# Designing a minibinder against CheD

The binder covers a patch of strands, loops and helices on the probable chemoreceptor glutamine deamidase CheD from a Cloacimonadota bacterium. This surface mixes lysines with aromatic and aliphatic side chains and exposed backbone. All structures and binding effects described here are computed, and none is measured.

Target sequence: MLDSYRKKVKIADVVIGESPVILTTYGLGSCVAVMVYDPVAKVGGMNHFLLPHASPAKKNDNQAKFSDTGISMLIEKVEELGARKERLVAKIAGGANMFPSLTKNAIGQKNIDAALKVLKEQGIRVLSSDIGGNWGRSVDFDLSNGMVTVRSYRAGVKEI

Starting binder, 87 residues: MEVVFSGPFESREAFLREVRRALPGVTDRQAEAFYDAARSNAESDGEREQEITTRDGRLRRYTIEASSYDGIYFISIVVEDDLRRLR

Each candidate is made from the incumbent, the best design so far, and compared with it. All substitutions are in the binder.

## Candidate 1

Q: Rate V3D, E65Y and S67L together: predicted to help, hurt or be neutral?

A: They hurt badly, leaving no reliable pose. In the incumbent, binder V3 touches target G27, E65 pairs with target K8 and bonds to the I11 backbone, and S67 fits against target I11 and L50. Larger strand residues may crowd this area.

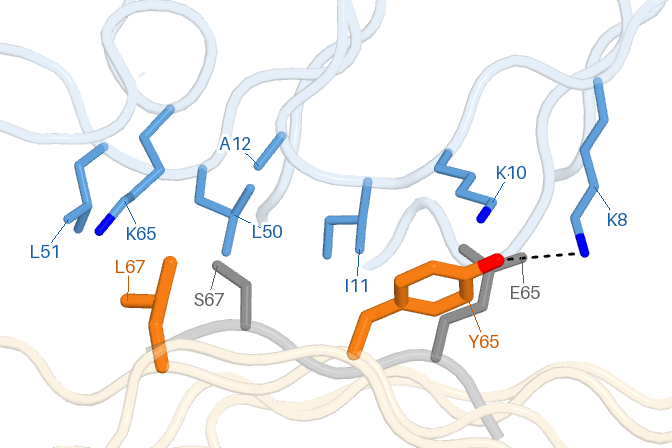
E65Y and S67L near target K8, I11 and L50, with old side chains gray, new ones orange and target residues blue. The close-ups each come from a single predicted structure, whose polar contacts are dashed; the description keeps to bonds found in a majority of the models.

## Candidate 2

Q: What would you expect from D45H, E65P and F74I?

A: Expect much weaker binding, with no dependable pose. Binder D45 ordinarily bonds to target N62 and K65, while F74 rests on target L50 and L51. Proline may also distort the strand at 65, but the effects cannot be separated.

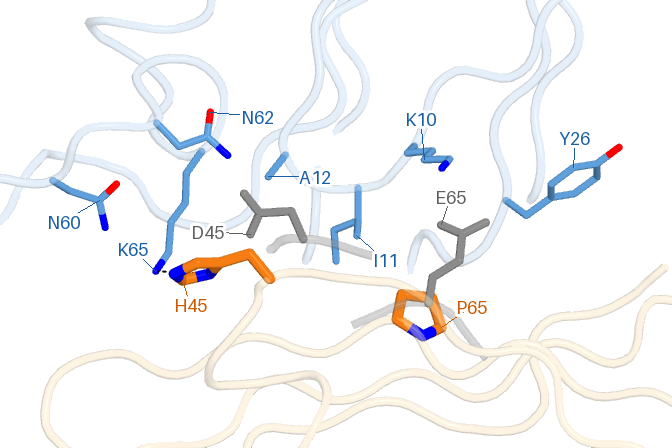
D45H and E65P near target I11, A12, N62 and K65.

## Candidate 3

Q: What is the predicted consequence of F5L, R21V and D70A?

A: None, roughly. Binder F5 and R21 only graze target F99, and loop residue D70 leans on target K58. No replacement keeps a steady contact, so these touches appear dispensable.

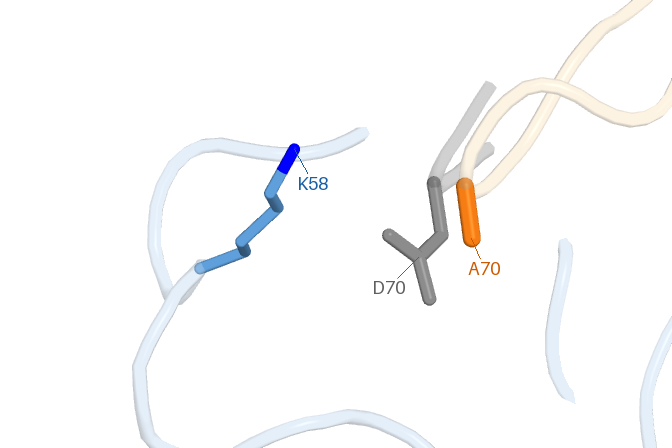
D70A beside target K58.

## Candidate 4

Q: Do E65Y, S67L and Y69E help, hurt or leave predicted binding alone?

A: They hurt greatly, and the pose is uncertain. Y69E removes a ring lying against target L51, K58 and F66. However, the other two substitutions recur from candidate 1 and could explain the decline without it.

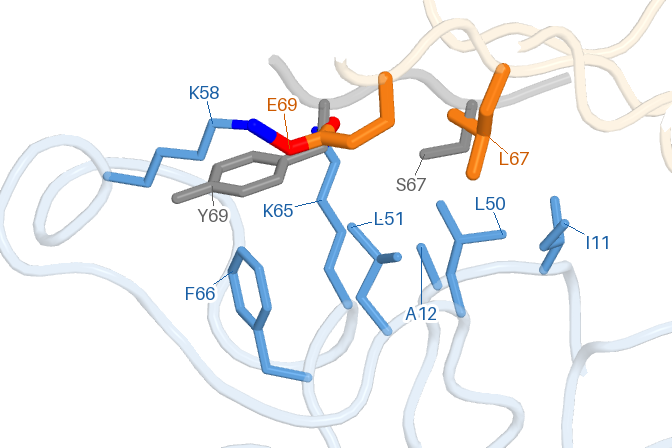
Y69E and S67L near target I11, L50, L51, K58 and F66.

## Candidate 5

Q: How would you expect binding to respond to E2W, D45I and V78Y?

A: Expect weaker binding. Binder W2 still touches target Y153, and Y78 keeps target Y26 while adding a hydrogen bond to K8. I45 retains target A12 but cannot bond to N62 or K65. Elsewhere, binder E47 gains a salt bridge to target K10 and S67 leaves target I11. The lost contacts may contribute, though none is isolated.

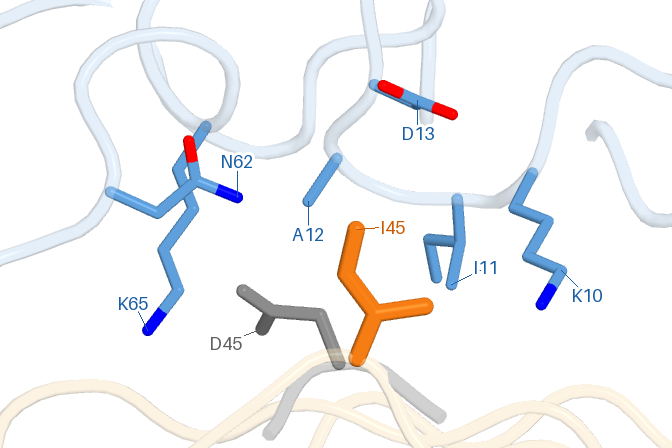
D45I near target A12, N62 and K65.

## Candidate 6

Q: Describe the predicted effect of D45E, E65D and Y69G.

A: Negligible. Binder E45 makes no steady contact, and G69 gives up the ring's broad packing. D65 loses target K8 but holds the I11 backbone, while binder D70 settles against target L51. The contacts do not explain this tolerance, but neither D45 nor Y69 looks indispensable.

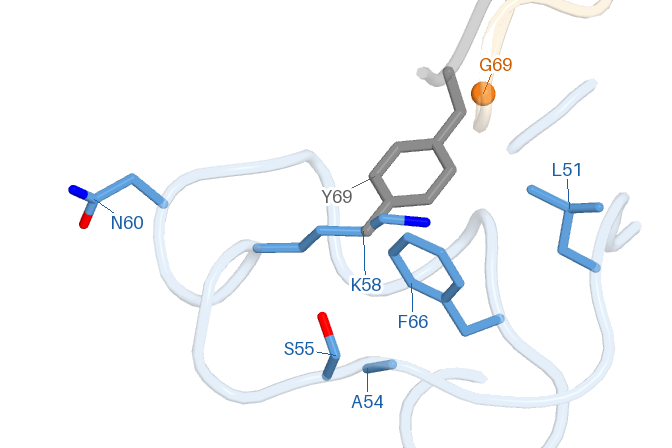
Y69G near target L51, S55, K58 and F66.

## Candidate 7

Q: Rate A66M, D70E and F74Y: is the prediction help, harm or no change?

A: Harm, with no trustworthy pose. Binder A66 barely reaches target I11, and D70 has already tolerated alanine. Methionine may be too bulky at 66, or the hydroxyl at 74 may suit the target's greasy L50 and L51 poorly.

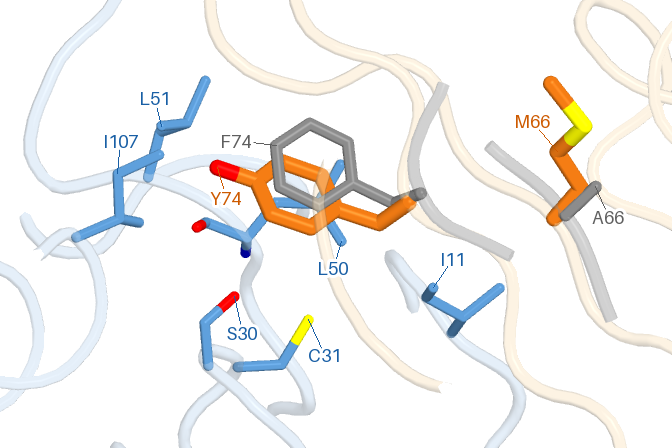
F74Y and A66M, overlaid on the incumbent's pose, near target I11, L50 and L51.

## Candidate 8

Q: What would you expect if S6T, F9I and F74L were applied?

A: Expect far weaker binding and no settled pose. Binder S6 hydrogen-bonds to the backbone of target G27 and G29, where a branched side chain may not fit. The other substitutions remove rings from against target F99, L50 and L51.

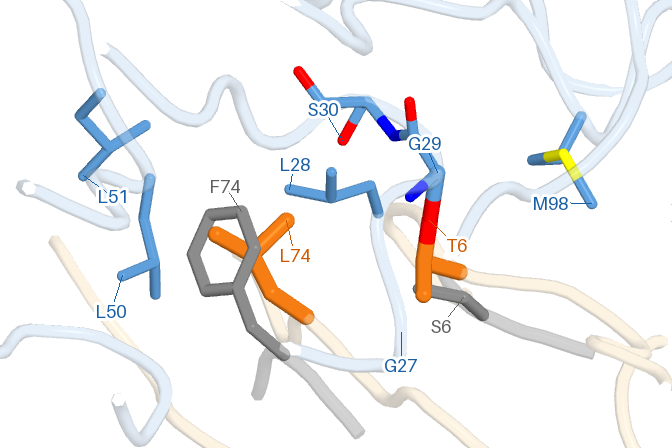
S6T and F74L near target G27, G29, L50 and L51.

## Candidate 9

Q: Which word describes predicted binding with E2K, S6K and F74L?

A: Decline, a steep one, without a reliable pose. Binder position 2 reverses charge beside target Y153, and a long lysine replaces the serine against the target's glycines. Every candidate lacking F74 has fared worse, suggesting that its ring matters, although it never changes alone.

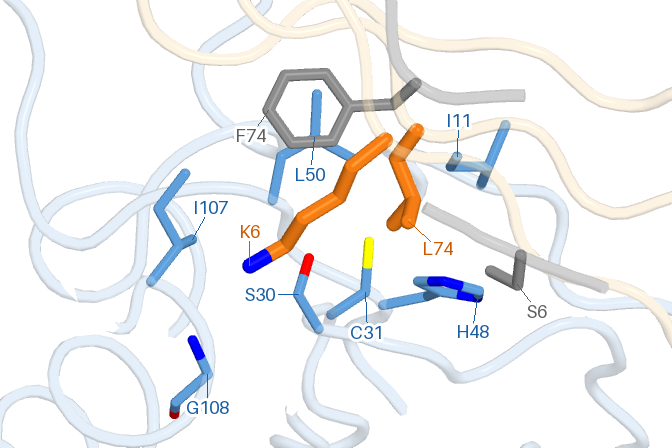
S6K and F74L, overlaid on the incumbent's pose, near target S30, L50 and I107.

## Candidate 10

Q: Are S67D, D70E and S76K predicted to help, hurt or be neutral?

A: They hurt severely, and no convincing pose emerges. Binder S67 adjoins target I11 and L50, and S76 bonds to the target's G27 backbone. Charges in these close quarters would probably be costly to bury.

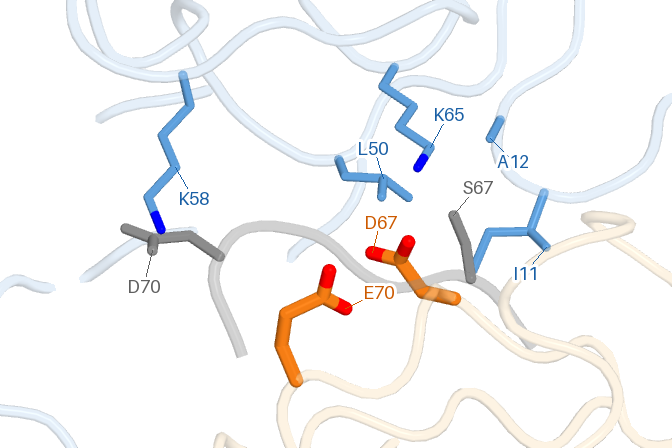
S67D and D70E, overlaid on the incumbent's pose, near target I11, L50 and K58.

## Candidate 11

Q: What would you expect from E18P, R21E and E65Q?

A: Expect much stronger binding; this becomes the incumbent. Binder Q65 gives up the salt bridge to target K8 but bonds to the backbones of both I11 and Y26, plausibly because an amide donates as well as accepts hydrogen bonds. Helix residue P18 keeps the contact with target F99, and E21 makes none steadily. Binder E2 gains target S138 and R151, while S6 loses its bond to target G27. Credit belongs to the set.

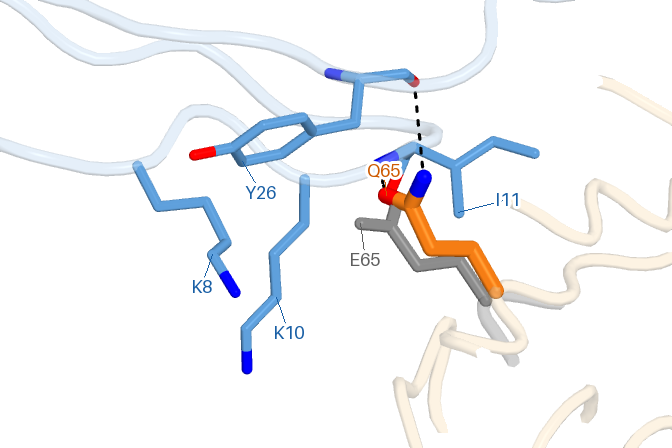
E65Q near target K8, I11 and Y26.

## Candidate 12

Q: Sum up the predicted consequence of P18E, E47D and E80M.

A: Decline, and a large one. Binder E18 still touches target F99, D47 keeps the salt bridge to target K8 with less packing, and M80 has no steady partner. Farther away, binder E2 loses target R151 and Q65 loses its bond to target I11, hinting at an indirect effect.

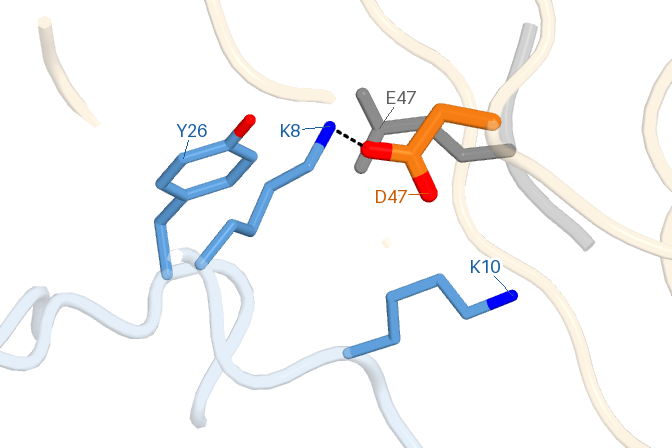
E47D near target K8, K10 and Y26.

## Candidate 13

Q: Rate the predicted effect of V4E, D45G and Q65E: helpful, harmful or neutral?

A: Very harmful. Binder E4 trades packing on target G27 for hydrogen bonds to R137 and S138, and G45 loses its contacts. E65 regains target K8 but drops the Y26 backbone bond, while binder S76 loses its bond to target G27. The new polar contacts apparently fail to compensate.

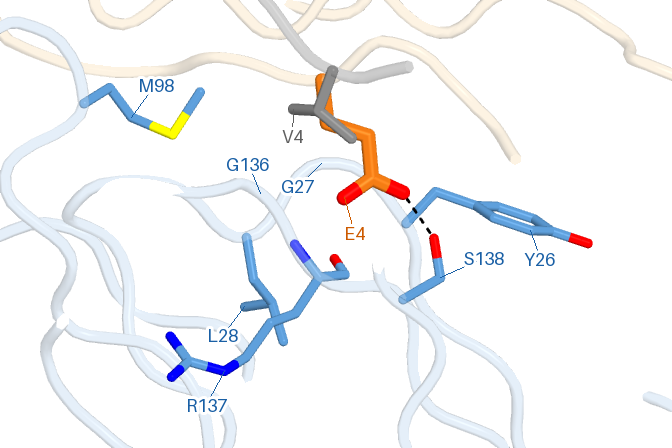
V4E near target G27, G136, R137 and S138.

## Candidate 14

Q: What would you expect of a binder carrying V3R, R48E and E80M?

A: Expect stronger binding, so all three carry forward. Binder R3 keeps valine's packing on target Y153 and adds a hydrogen bond. Binder M1 gains target R151 and V157, though E2 loses its bond to target S138. Neither E48 nor M80 makes steady contact, so a better seated N-terminus is the plausible explanation.

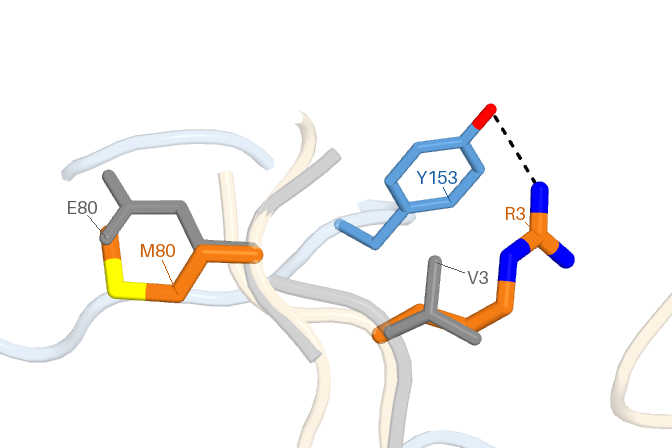
V3R and E80M, with target Y153.

## Candidate 15

Q: What is predicted for S6A, E47D and T63L?

A: Improvement, giving a new incumbent. Binder L63 lays a hydrophobic side chain on target Y26, where threonine had no steady contact. A6, like the serine, merely brushes target G27 and G29, and D47 keeps its salt bridge to target K8. With E47D and E80M both now in improved designs, P18E becomes the likeliest cause of candidate 12's decline.

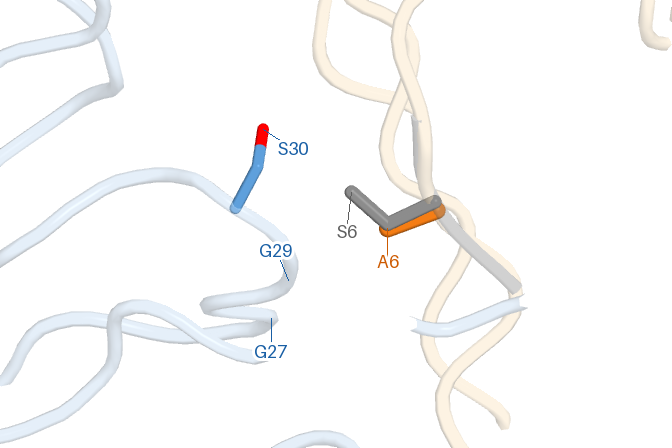
S6A near target G27, G29 and S30.

## Candidate 16

Q: Do V19L, E21K and A22S help, hurt or leave predicted binding unchanged?

A: They are about neutral and are not kept. These binder helix positions have no steady target contact beforehand, and afterward only S22 grazes target F99. Even reversing the charge at 21 appears to matter little.

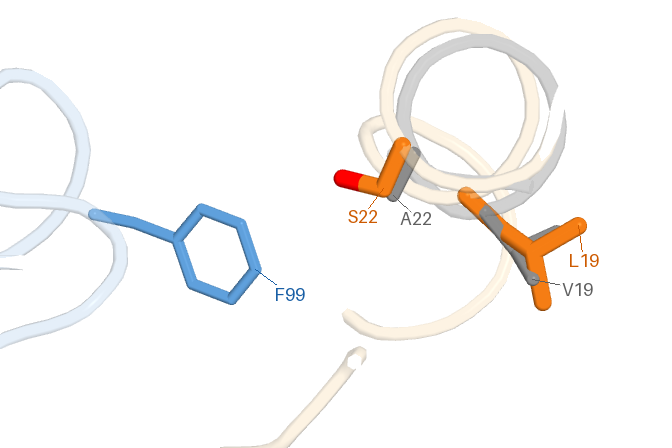
A22S and V19L, with target F99.

## Candidate 17

Q: How would you expect R3M, F9L and Q65W to affect binding?

A: Expect much weaker binding, with a shifted pose. Binder M3 leaves target Y153 for G27, G136 and R137, and L9 loses target F99. W65 spreads across the target from K8 to I11 and onto Y26, but forfeits the Y26 backbone bond. Its bulk may displace the binder despite the broader contact.

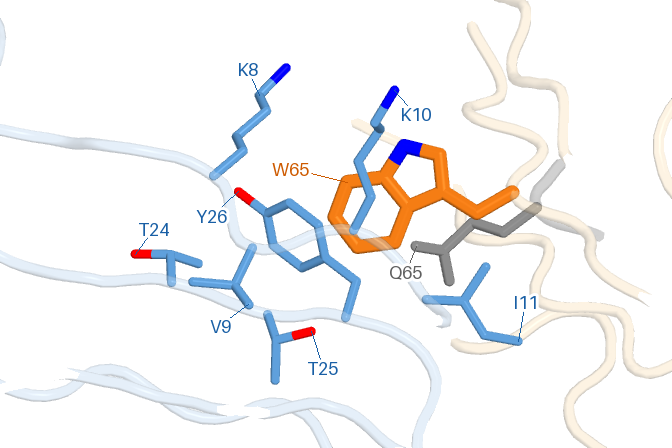
Q65W near target K8, K10, I11 and Y26.

## What this target favors

The best design is candidate 15, predicted to bind far better than the start, with a confidently modelled interface. It carries V3R, S6A, E18P, R21E, E47D, R48E, T63L, E65Q and E80M.

Final binder: MERVFAGPFESREAFLRPVREALPGVTDRQAEAFYDAARSNAESDGDEEQEITTRDGRLRRYLIQASSYDGIYFISIVVMDDLRRLR

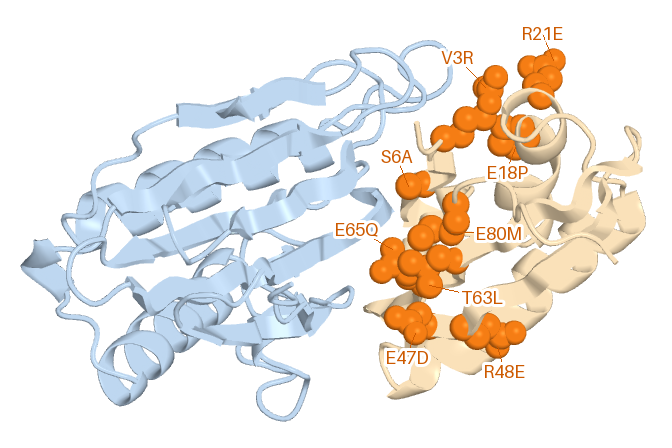
The final complex, with the target pale blue, the binder pale orange and side chains that differ from the start as orange spheres.

Because substitutions come in groups, preferences at single positions are inferences. The predictions favor a binder amide at 65 to meet the target backbone around I11 and Y26, and small residues at 6, 67 and 76. They favor hydrophobic cover for exposed target side chains: binder L63, V78 and M80 on Y26, F74 on L50 and L51, and F9 and P18 on F99.

At the N-terminus, they favor binder M1 and R3 against target Y153, E2 paired with target R151, and V4 against target G27 and G136. Acids at binder 45 and 47 complement target K65 and K8, although the D45 contacts and the Y69 ring can be lost together at little predicted cost.

The predictions argue against aromatics or proline at binder 65, bulk or charge at 6, 67 and 76, and replacing F74 or P18.